# Refining an antibody Fv against ribosomal protein uS9

The starting design is a 222-residue antibody Fv that sits across helices and adjoining loops of its target, bacterial small ribosomal subunit protein uS9.

Target sequence: MAVQYYEGIGRRKCATARVRILSGSGNFIVNDKNLGDYFTRFGDQETILAPFDATGETRSQYDVSVLVNGGGVTGQTDAVQLGLARAFVKMNSDYISVLRKAKLVTRDPRVKERKKPGLKRARKAPTYTKR

Starting design: VH: EVQLQQSGPELVKPGASVKMSCKASGYTFTTYYMHWVKQKPGQGLEWIGYIKPLNDDIKYNEKFKGKATLTSDKSSSTAYMELSSLTSEDSAVYYCARYGLNDYWGQGTLVTVSA VL: DIVMTQSPATLSVTPGDRVSLSCRASQSIKDFLHWYRQKSHESPRLLIKYASLRASGIPSRFSGSGSGSDFTLSINSVEPEDVGVYYCQNDKKVPYTFGSGTKLEIK

Backbone model:
């Protein structure tokens, strides 16, 4: 059976994070290190874990893997948080409202809706919600 | 602000059933697990189970299967617990709680089982 | 079921003392350990989440440490308002068992 995961990409300043969630036993790995070993500043873990709190999901039921690069520590924590929130939205779209209310998810600025007008259609304005 | 308001105290006879409520406000009720916890007078805390209203994801402590039944009503943002076949061992305060990086607990419902 | 063992059962201290409360799990629970304080006639209140993360509004005199099966809650200068019963809880797997509690008293 293929291992199912949900992936979210978060970008903040010069930092980019690829976050993957799959069923597991609570491992949270960032660039091959445990979360607390990679992000050591006061408040970093709380910032990163906020999407679990906002969705009500239980950390111990998932394994999370993160590849993050670029930016400084603050940019990386924010990128990981956003990537995790986006992964939750892909896992269950019903989470989008609570994550937006908590200001944990915005649209991905690197993925823009680019459709040229065709000869046979009227182009609608993008309806991408929430930044 | 998040609030969990529980129903008032119950005085009941052995063998009866009781259903208590936990009304939630200030958050999106459906996406969070609601936990239930028992505390006998002067004793510690005992986890009963949880329910996630969004998809009725329910788990029980094996000790409480057949004793406790968890339900919810999404339209009123209310979680319920029913205790059946009451005995003196069921006399306790029962809490509902929404866990998280910050927790929220109801004020407790006292159940007294007396002949 | 994971058994959570707390010690001591009762701790009598003078304000200003540094104290440590112990919690042991019968098997590894990684960092899935939480600490609560319950004051008389009140609901429990979360102090520490995931072994070491202080909950919002909790004074800095509270700290948690440990992982695996051995955990400690520390209060670096006890205040009279800290009287109550302290519980640890596993949330590694169902059932999410509590320890038996440590009662903190002011001498």
């Amino acid at each position: 059976m293929a291992v199912q995961y949900y992936e979210g990409i978060g970008r903040r300043k010069c930092a980019t994070a690829r976050v993957r969630i799959l069923s597991g036993s609570g491992n949270f790995i960032v660039n091959d290190k445990n979360l607390g070993d990679y992000f050591t500043r006061f408040g970093d873990q709380e910032t990163i874990l906020a999407p679990f709190d906002a969705t009500g999901e239980t950390r111990s039921q998932y394994d999370v893997s993160v590849l993050v690069n670029g930016g400084g520590v603050t940019g990386q924590t924010d990128a990981v948080q956003l990537g995790l929130a986006r992964a939750f939205v892909k896992m269950n779209s019903d989470y989008i409202s609570v994550l937006r209310k908590a200001k944990l998810v915005t649209r991905d600025p690197r993925v823009k809706e680019r459709k040229k007008p065709g000869l046979k259609r009227a182009r609608k304005a993008p309806t991408y919600t929430k930044r | 602000e998040v609030q969990l308001q529980q129903s008032g105290p119950e005085l009941v006879k052995p063998g009866a059933s009781v259903k208590m409520s936990c009304k939630a406000s200030g958050y999106t009720f459906t996406t969070y697990y609601m936990h239930w916890v028992k505390q006998k007078p002067g004793q510690g805390l005992e986890w009963i189970g949880y329910i996630k209203p969004l998809n009725d994801d329910i788990k029980y402590n094996e000790k409480f299967k057949g004793k406790a039944t968890l339900t919810s009503d999404k339209s009123s943002s209310t979680a319920y617990m029913e205790l059946s076949s009451l005995t003196s061992e069921d006399s306790a305060v029962y809490y509902c709680a929404r866990y998280g990086l910050n927790d929220y607990w109801g004020q407790g419902t006292l159940v007294t089982v007396s002949a | 079921d994971i058994v959570m063992t707390q010690s001591p059962a009762t701790l009598s201290v003078t304000p200003g003392d540094r104290v440590s409360l112990s919690c042991r799990a019968s098997q590894s629970i990684k960092d899935f350990l939480h600490w609560y304080r319950q004051k008389s006639h009140e609901s429990p209140r979360l102090l520490i989440k995931y072994a070491s993360l202080r909950a919002s509004g909790i004074p800095s005199r509270f700290s948690g440490s440990g992982s695996g099966s051995d955990f400690t809650l520390s209060i670096n200068s006890v205040e009279p308002e800290d009287v109550g019963v302290y519980y640890c809880q596993n949330d590694k797997k169902v059932p999410y068992t509590f320890g038996s509690g440590t009662k903190l008293e002011i001498k």

Binder residues carry H: (heavy chain) or L: (light chain), and target residues have no prefix. Numbering is sequential along each chain and follows no antibody scheme.

The heavy chain meets the target around L49, D53 to E57 and D94 to V98, with a salt bridge from H:K52 to E57. The light chain covers S25 to N27, Q45, L49, R59 and S60, with a salt bridge from L:D31 to R59.

All structures and outcomes here are computed rather than measured, and real binding may differ. Each variant is compared with its parent, the best design so far.

## Variant 1: H:N102D + L:K30Q

H:N102, in CDR-H3, only grazes D53. L:K30, in CDR-L1, hydrogen-bonds to N27 and the S25 backbone. Does this variant hold the target more tightly?

Result: Seemingly not; its predicted grip stays similar, and the parent is kept.

H:D102 still grazes D53, L:Q30 gives up the lysine's hydrogen bonds, and L:L53 gains contact with E46. Those bonds may be worth little, as is common for exposed polar contacts.

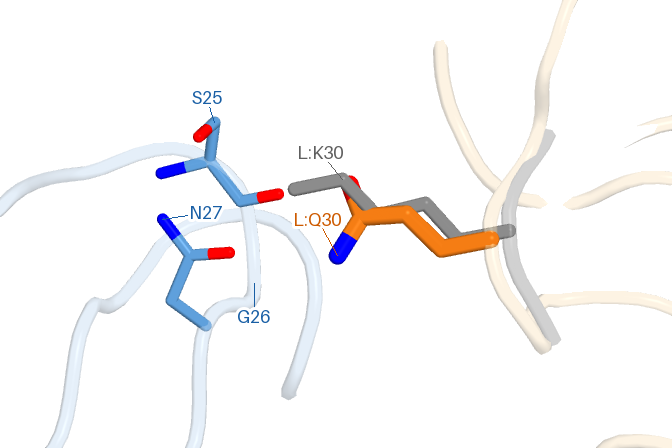
L:K30Q beside S25, G26 and N27, with the old side chain gray, the new one orange and target residues blue. The close-ups each come from a single predicted structure, whose polar contacts are dashed; only those that persist from model to model count as bonds in the text.

## Variant 2: H:Y32D + L:L53I

H:Y32, in CDR-H1, lies against D53, A54 and G56 and hydrogen-bonds to the backbone of D53 and A54. L:L53, in CDR-L2, rests on Q45. What is the impact of these mutations on binding strength?

Result: Predicted binding strength decreases sharply.

The variant cannot be placed reliably on the target. Aspartate removes a broad ring and brings negative charge near D53, a plausible cause, though the isoleucine may contribute.

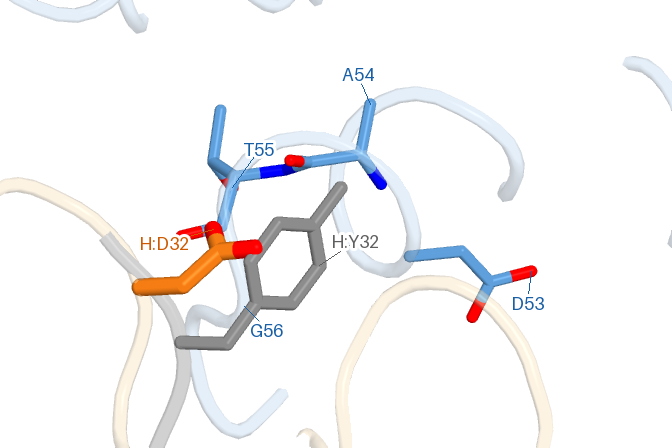
H:Y32D with target residues D53, A54, T55 and G56.

## Variant 3: L:Y50R + L:K92L

L:Y50, in CDR-L2, presses against L49 and R59, while L:K92, in CDR-L3, brushes S25 and S60. Does this variant bind less or more avidly than the parent?

Result: Far less avidly, by prediction.

No dependable binding arrangement emerges. An arginine facing R59 would probably be repelled and cover L49 poorly, but its effect cannot be separated from that of L:K92L.

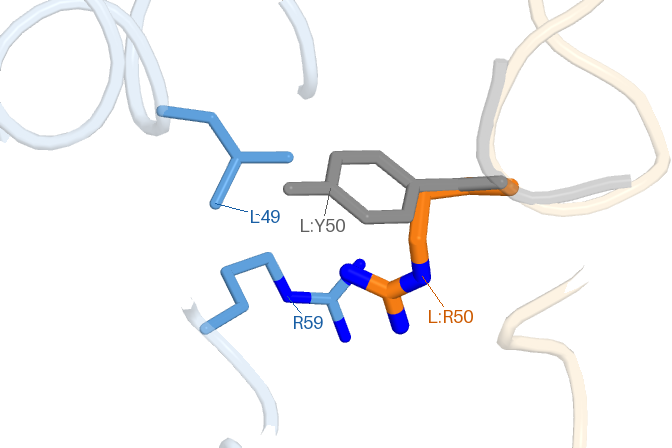
L:Y50R, overlaid on the parent's pose, near L49 and R59.

## Variant 4: H:Y33F + L:Y50Q

H:Y33, in CDR-H1, sits against G56, and L:Y50 covers L49 and R59. Would these mutations strengthen the grip?

Result: No, they are expected to weaken it greatly.

The modelled complex is too uncertain to show contacts. Phenylalanine removes only a hydroxyl, whereas glutamine removes a whole aromatic face, making L:Y50Q the likelier cause.

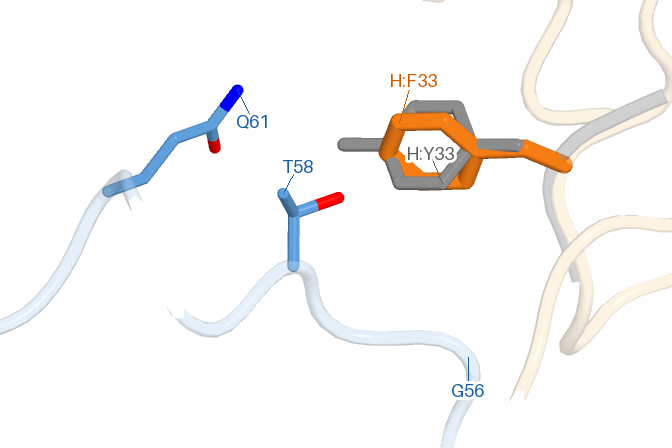
H:Y33F, overlaid on the parent's pose, near G56, T58 and Q61.

## Variant 5: H:N102K + L:Y50F

H:N102 lies at the edge of D53, and the L:Y50 ring rests on L49 and R59. If we swap in this variant, does the binder hold on any differently?

Result: Yes, its predicted hold weakens.

L:F50 keeps the tyrosine's packing partners, and H:K102 just reaches E46. The contacts do not explain the loss; either the missing hydroxyl or the added charge could matter.

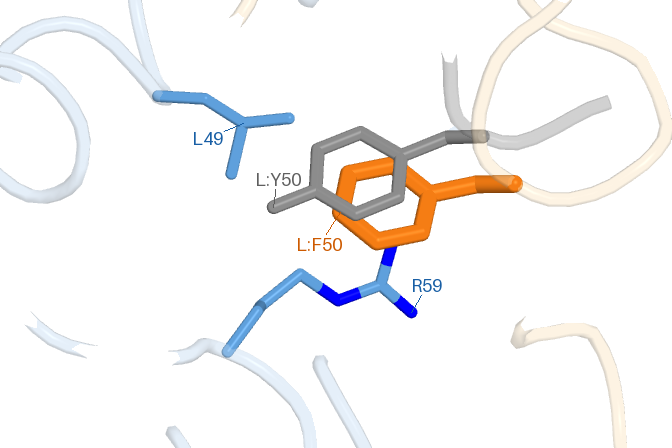
L:Y50F with target residues L49 and R59.

## Variant 6: H:Y33I + H:L101S

H:Y33 touches G56. H:L101, in CDR-H3, nestles against L49 and D53, and its backbone hydrogen-bonds to D53. Does this variant hold the target more tightly?

Result: Seemingly not; its computed grip loosens drastically.

Its position on the target is unresolved. Serine is probably too small and polar to replace leucine against L49, and losing the H:Y33 ring may add to the cost.

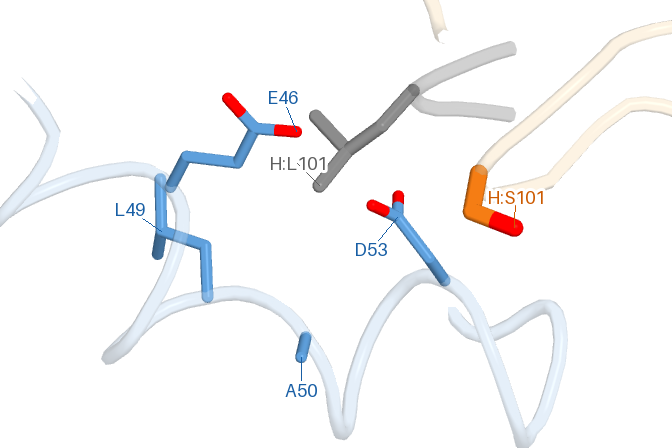
H:L101S with target residues E46, L49, A50 and D53.

## Variant 7: H:T31V + H:Y50Q

H:T31, in CDR-H1, leans on Y95. H:Y50, in CDR-H2, makes only glancing contact with Q61. How do these mutations affect binding strength?

Result: Predicted binding strength increases, and this variant becomes the parent.

H:V31 contacts T55 and V98 as well as Y95, while H:Q50 has no lasting contact with the target. Trading threonine's hydroxyl for a methyl plausibly suits this largely nonpolar patch, although neither mutation is tested alone.

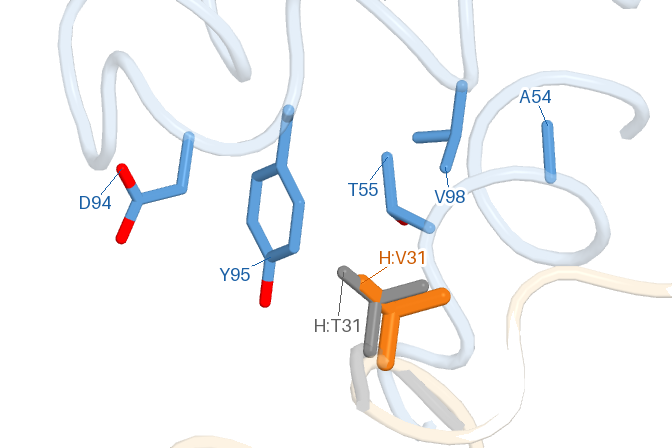
H:T31V with target residues A54, T55, D94, Y95 and V98.

## Variant 8: H:V31D + H:L101H

H:V31 now sits among T55, Y95 and V98, and H:L101 meets L49 and D53. Is binding less or more avid than in the parent?

Result: Much less avid, according to the prediction.

No trustworthy placement is found. Both mutations put polar groups where hydrophobic side chains were packed, and stripping water from such groups is likely to be costly.

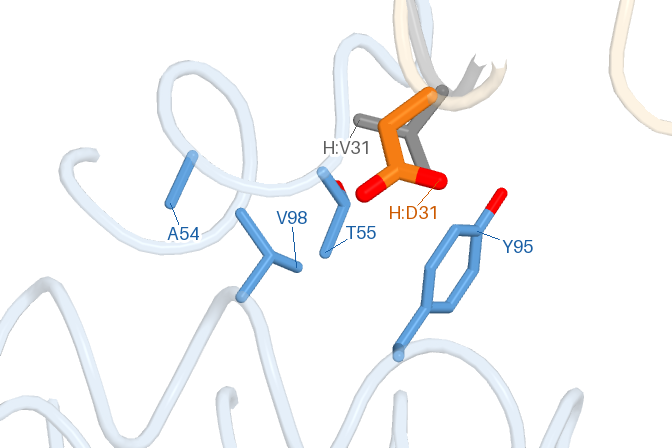
H:V31D with target residues A54, T55, Y95 and V98.

## Variant 9: H:K52R + L:K30Q

H:K52, in CDR-H2, pairs with E57 and hydrogen-bonds to Y95. L:K30 hydrogen-bonds to S25 and N27. Would these mutations strengthen the grip?

Result: Yes, modelled binding strengthens, and both pass into the new parent.

H:R52 keeps the lysine's interactions and adds a hydrogen bond to the T55 backbone. L:Q30 only skims S25 to N27, and H:V31 loses its packing with Y95. Since L:K30Q brought no evident gain in variant 1, arginine's broader hydrogen-bonding group is the likelier source of improvement.

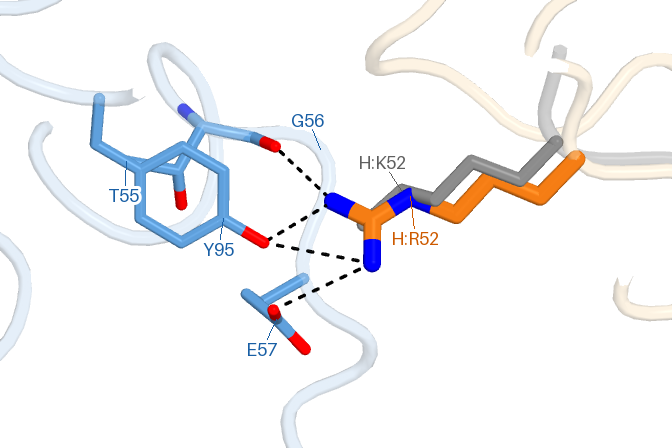
H:K52R with target residues T55, G56, E57 and Y95.

## Variant 10: H:Y33M + L:L53Q

In this parent, H:Y33 lightly contacts G56, T58 and Q61, and L:L53 lies across Q45 and E46. With these mutations, does the binder hold on any differently?

Result: Yes, it is predicted to lose much of its hold.

H:M33 grazes only G56, and L:Q53 keeps E46 but loses Q45. H:Y32 shifts from D53 to A54, H:L101 now bonds to the backbone of D53, and H:V31 regains Y95. The disturbance around D53 may matter more than the local changes.

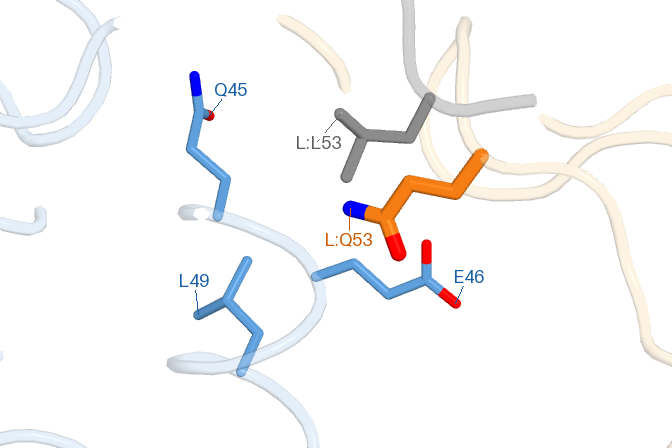
L:L53Q with target residues Q45, E46 and L49.

## Variant 11: H:T28P + H:Y32L

H:T28, in CDR-H1, touches V98. H:Y32 rests on D53 and G56 and hydrogen-bonds to the D53 backbone. Does this variant hold on more tightly?

Result: Seemingly not; its predicted grip is far looser.

H:P28 still touches V98, and H:V31 regains Y95, but H:L32 leaves D53 and G56 for T55. Leucine may fit this stretch less well than a flat ring, or proline may constrain the loop unfavorably.

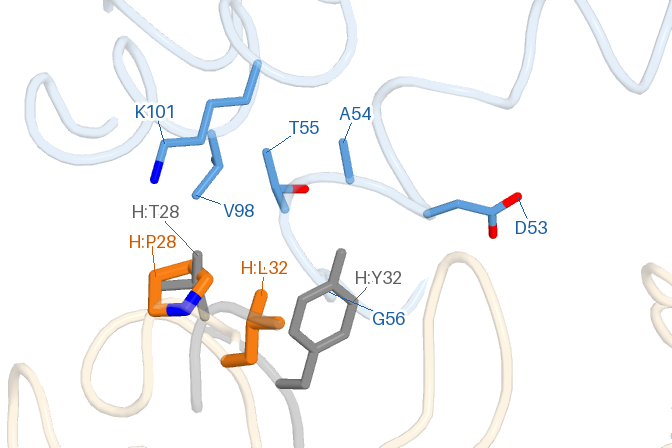
H:Y32L and H:T28P with target residues D53 to G56, V98 and K101.

## Variant 12: L:Q30Y + L:F32Q

In CDR-L1, L:Q30 skims S25 to N27, while L:F32 fits against G26, R59 and S60. What happens to binding strength?

Result: Computed binding strength falls steeply.

L:Y30 rests on N27, but L:Q32 retains only G26. Hydrogen bonds from L:D91 to S60 and L:K92 to S25 disappear, as does the H:T28 contact with V98. New contacts from H:Y33 to T58 and Q61, and from L:Y96 to S60, do not compensate. Losing the ring over R59 and S60 is probably the main cost.

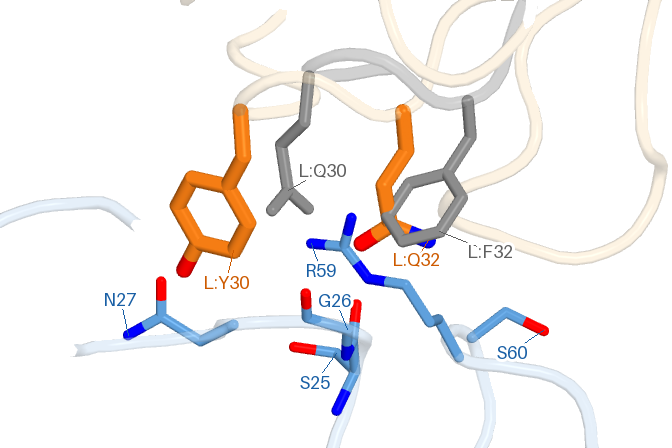
L:F32Q and L:Q30Y with target residues S25, G26, N27, R59 and S60.

## Variant 13: H:Y32H + L:A55G

H:Y32 contacts D53 and G56, with a hydrogen bond to the D53 backbone. L:A55, in CDR-L2, makes no consistent target contact. Does this variant bind less or more avidly than the parent?

Result: More avidly, by prediction, so it becomes the parent.

H:H32 keeps only G56, and L:G55 does not engage the target, so the contacts do not explain the gain. Unlike aspartate or leucine, histidine preserves a flat ring, which may be why it is tolerated. Glycine could help indirectly by letting its loop adjust.

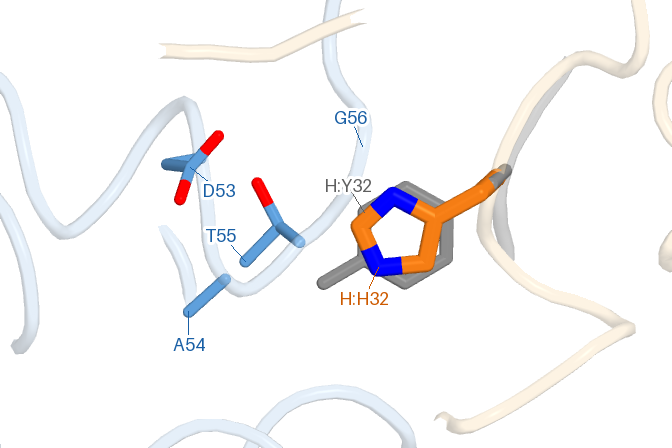
H:Y32H with target residues D53, A54, T55 and G56.

## Variant 14: H:R98N + L:L53K

H:R98, in CDR-H3, just reaches D53, and L:L53 spans Q45 and E46. Would these mutations strengthen the grip?

Result: No, the modelled grip becomes far weaker.

H:N98 has no stable target contact, and L:K53 keeps only E46. H:L101 loses L49 and its hydrogen bond to D53, and L:Q30 loses a bond it makes to N27 in the parent, although H:R52 gains packing with Y95. H:R98 may support CDR-H3 and complement the acidic D53, but the leucine's removal could also be responsible.

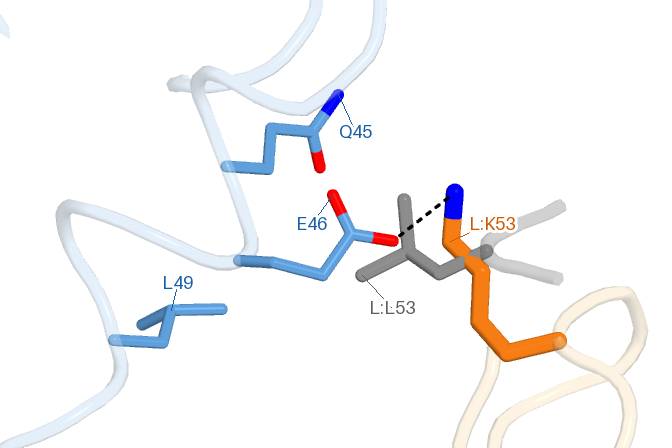
L:L53K with target residues Q45, E46 and L49.

## Variant 15: L:F32Y + L:L53H

L:F32 lies against G26, R59 and S60, and L:L53 against Q45 and E46. If we swap in this variant, does the hold change?

Result: Yes, the binder is expected to hold on less well.

L:Y32 keeps the ring's contacts and adds hydrogen bonds to R59 and the G26 backbone, while L:H53 disengages from the target. The lost leucine packing may outweigh the new bonds.

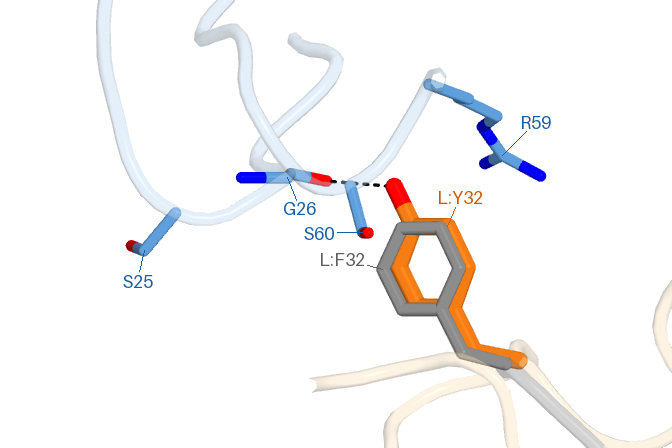
L:F32Y with target residues S25, G26, R59 and S60.

## The final design

Variant 13 is the best overall and is predicted to bind far better than the start, with a confidently modelled interface. It carries H:T31V + H:Y32H + H:Y50Q + H:K52R + L:K30Q + L:A55G.

Final design: VH: EVQLQQSGPELVKPGASVKMSCKASGYTFTVHYMHWVKQKPGQGLEWIGQIRPLNDDIKYNEKFKGKATLTSDKSSSTAYMELSSLTSEDSAVYYCARYGLNDYWGQGTLVTVSA VL: DIVMTQSPATLSVTPGDRVSLSCRASQSIQDFLHWYRQKSHESPRLLIKYASLRGSGIPSRFSGSGSGSDFTLSINSVEPEDVGVYYCQNDKKVPYTFGSGTKLEIK

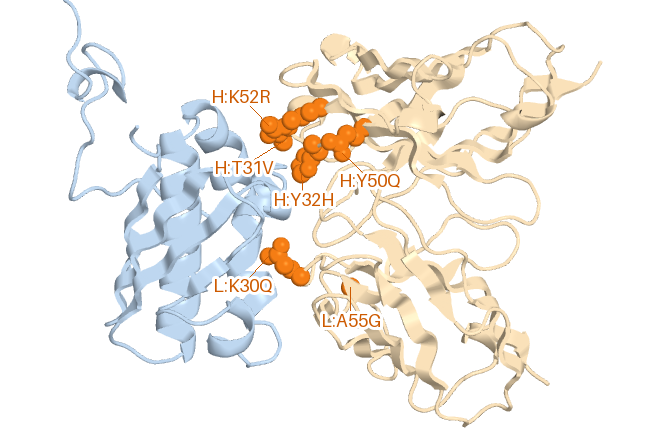
The whole final complex, with the target pale blue, the binder pale orange and side chains that differ from the start as orange spheres.

## What this target wants

Because the mutations come in pairs, preferences at single positions are inferences.

On the heavy chain, the predictions favor a small hydrophobic residue, H:V31, against T55 and V98, and a flat ring, H:H32, over G56. They favor arginine at H:52 to reach E57, Y95 and the T55 backbone, and leucine at H:101 against E46, L49 and D53.

On the light chain, they favor keeping the aromatic L:F32 and L:Y50 around R59 and the aliphatic L:L53 across Q45 and E46. The final interface also includes the L:D31 salt bridge to R59 and backbone hydrogen bonds from L:D91 and L:K92 to S60.

The predictions disfavor placing like charges beside D53 or R59, and replacing the packed valine or leucines with polar residues. H:Y33 and H:R98 also seem worth keeping despite their light contacts, since every variant that changes either is predicted to bind far more weakly.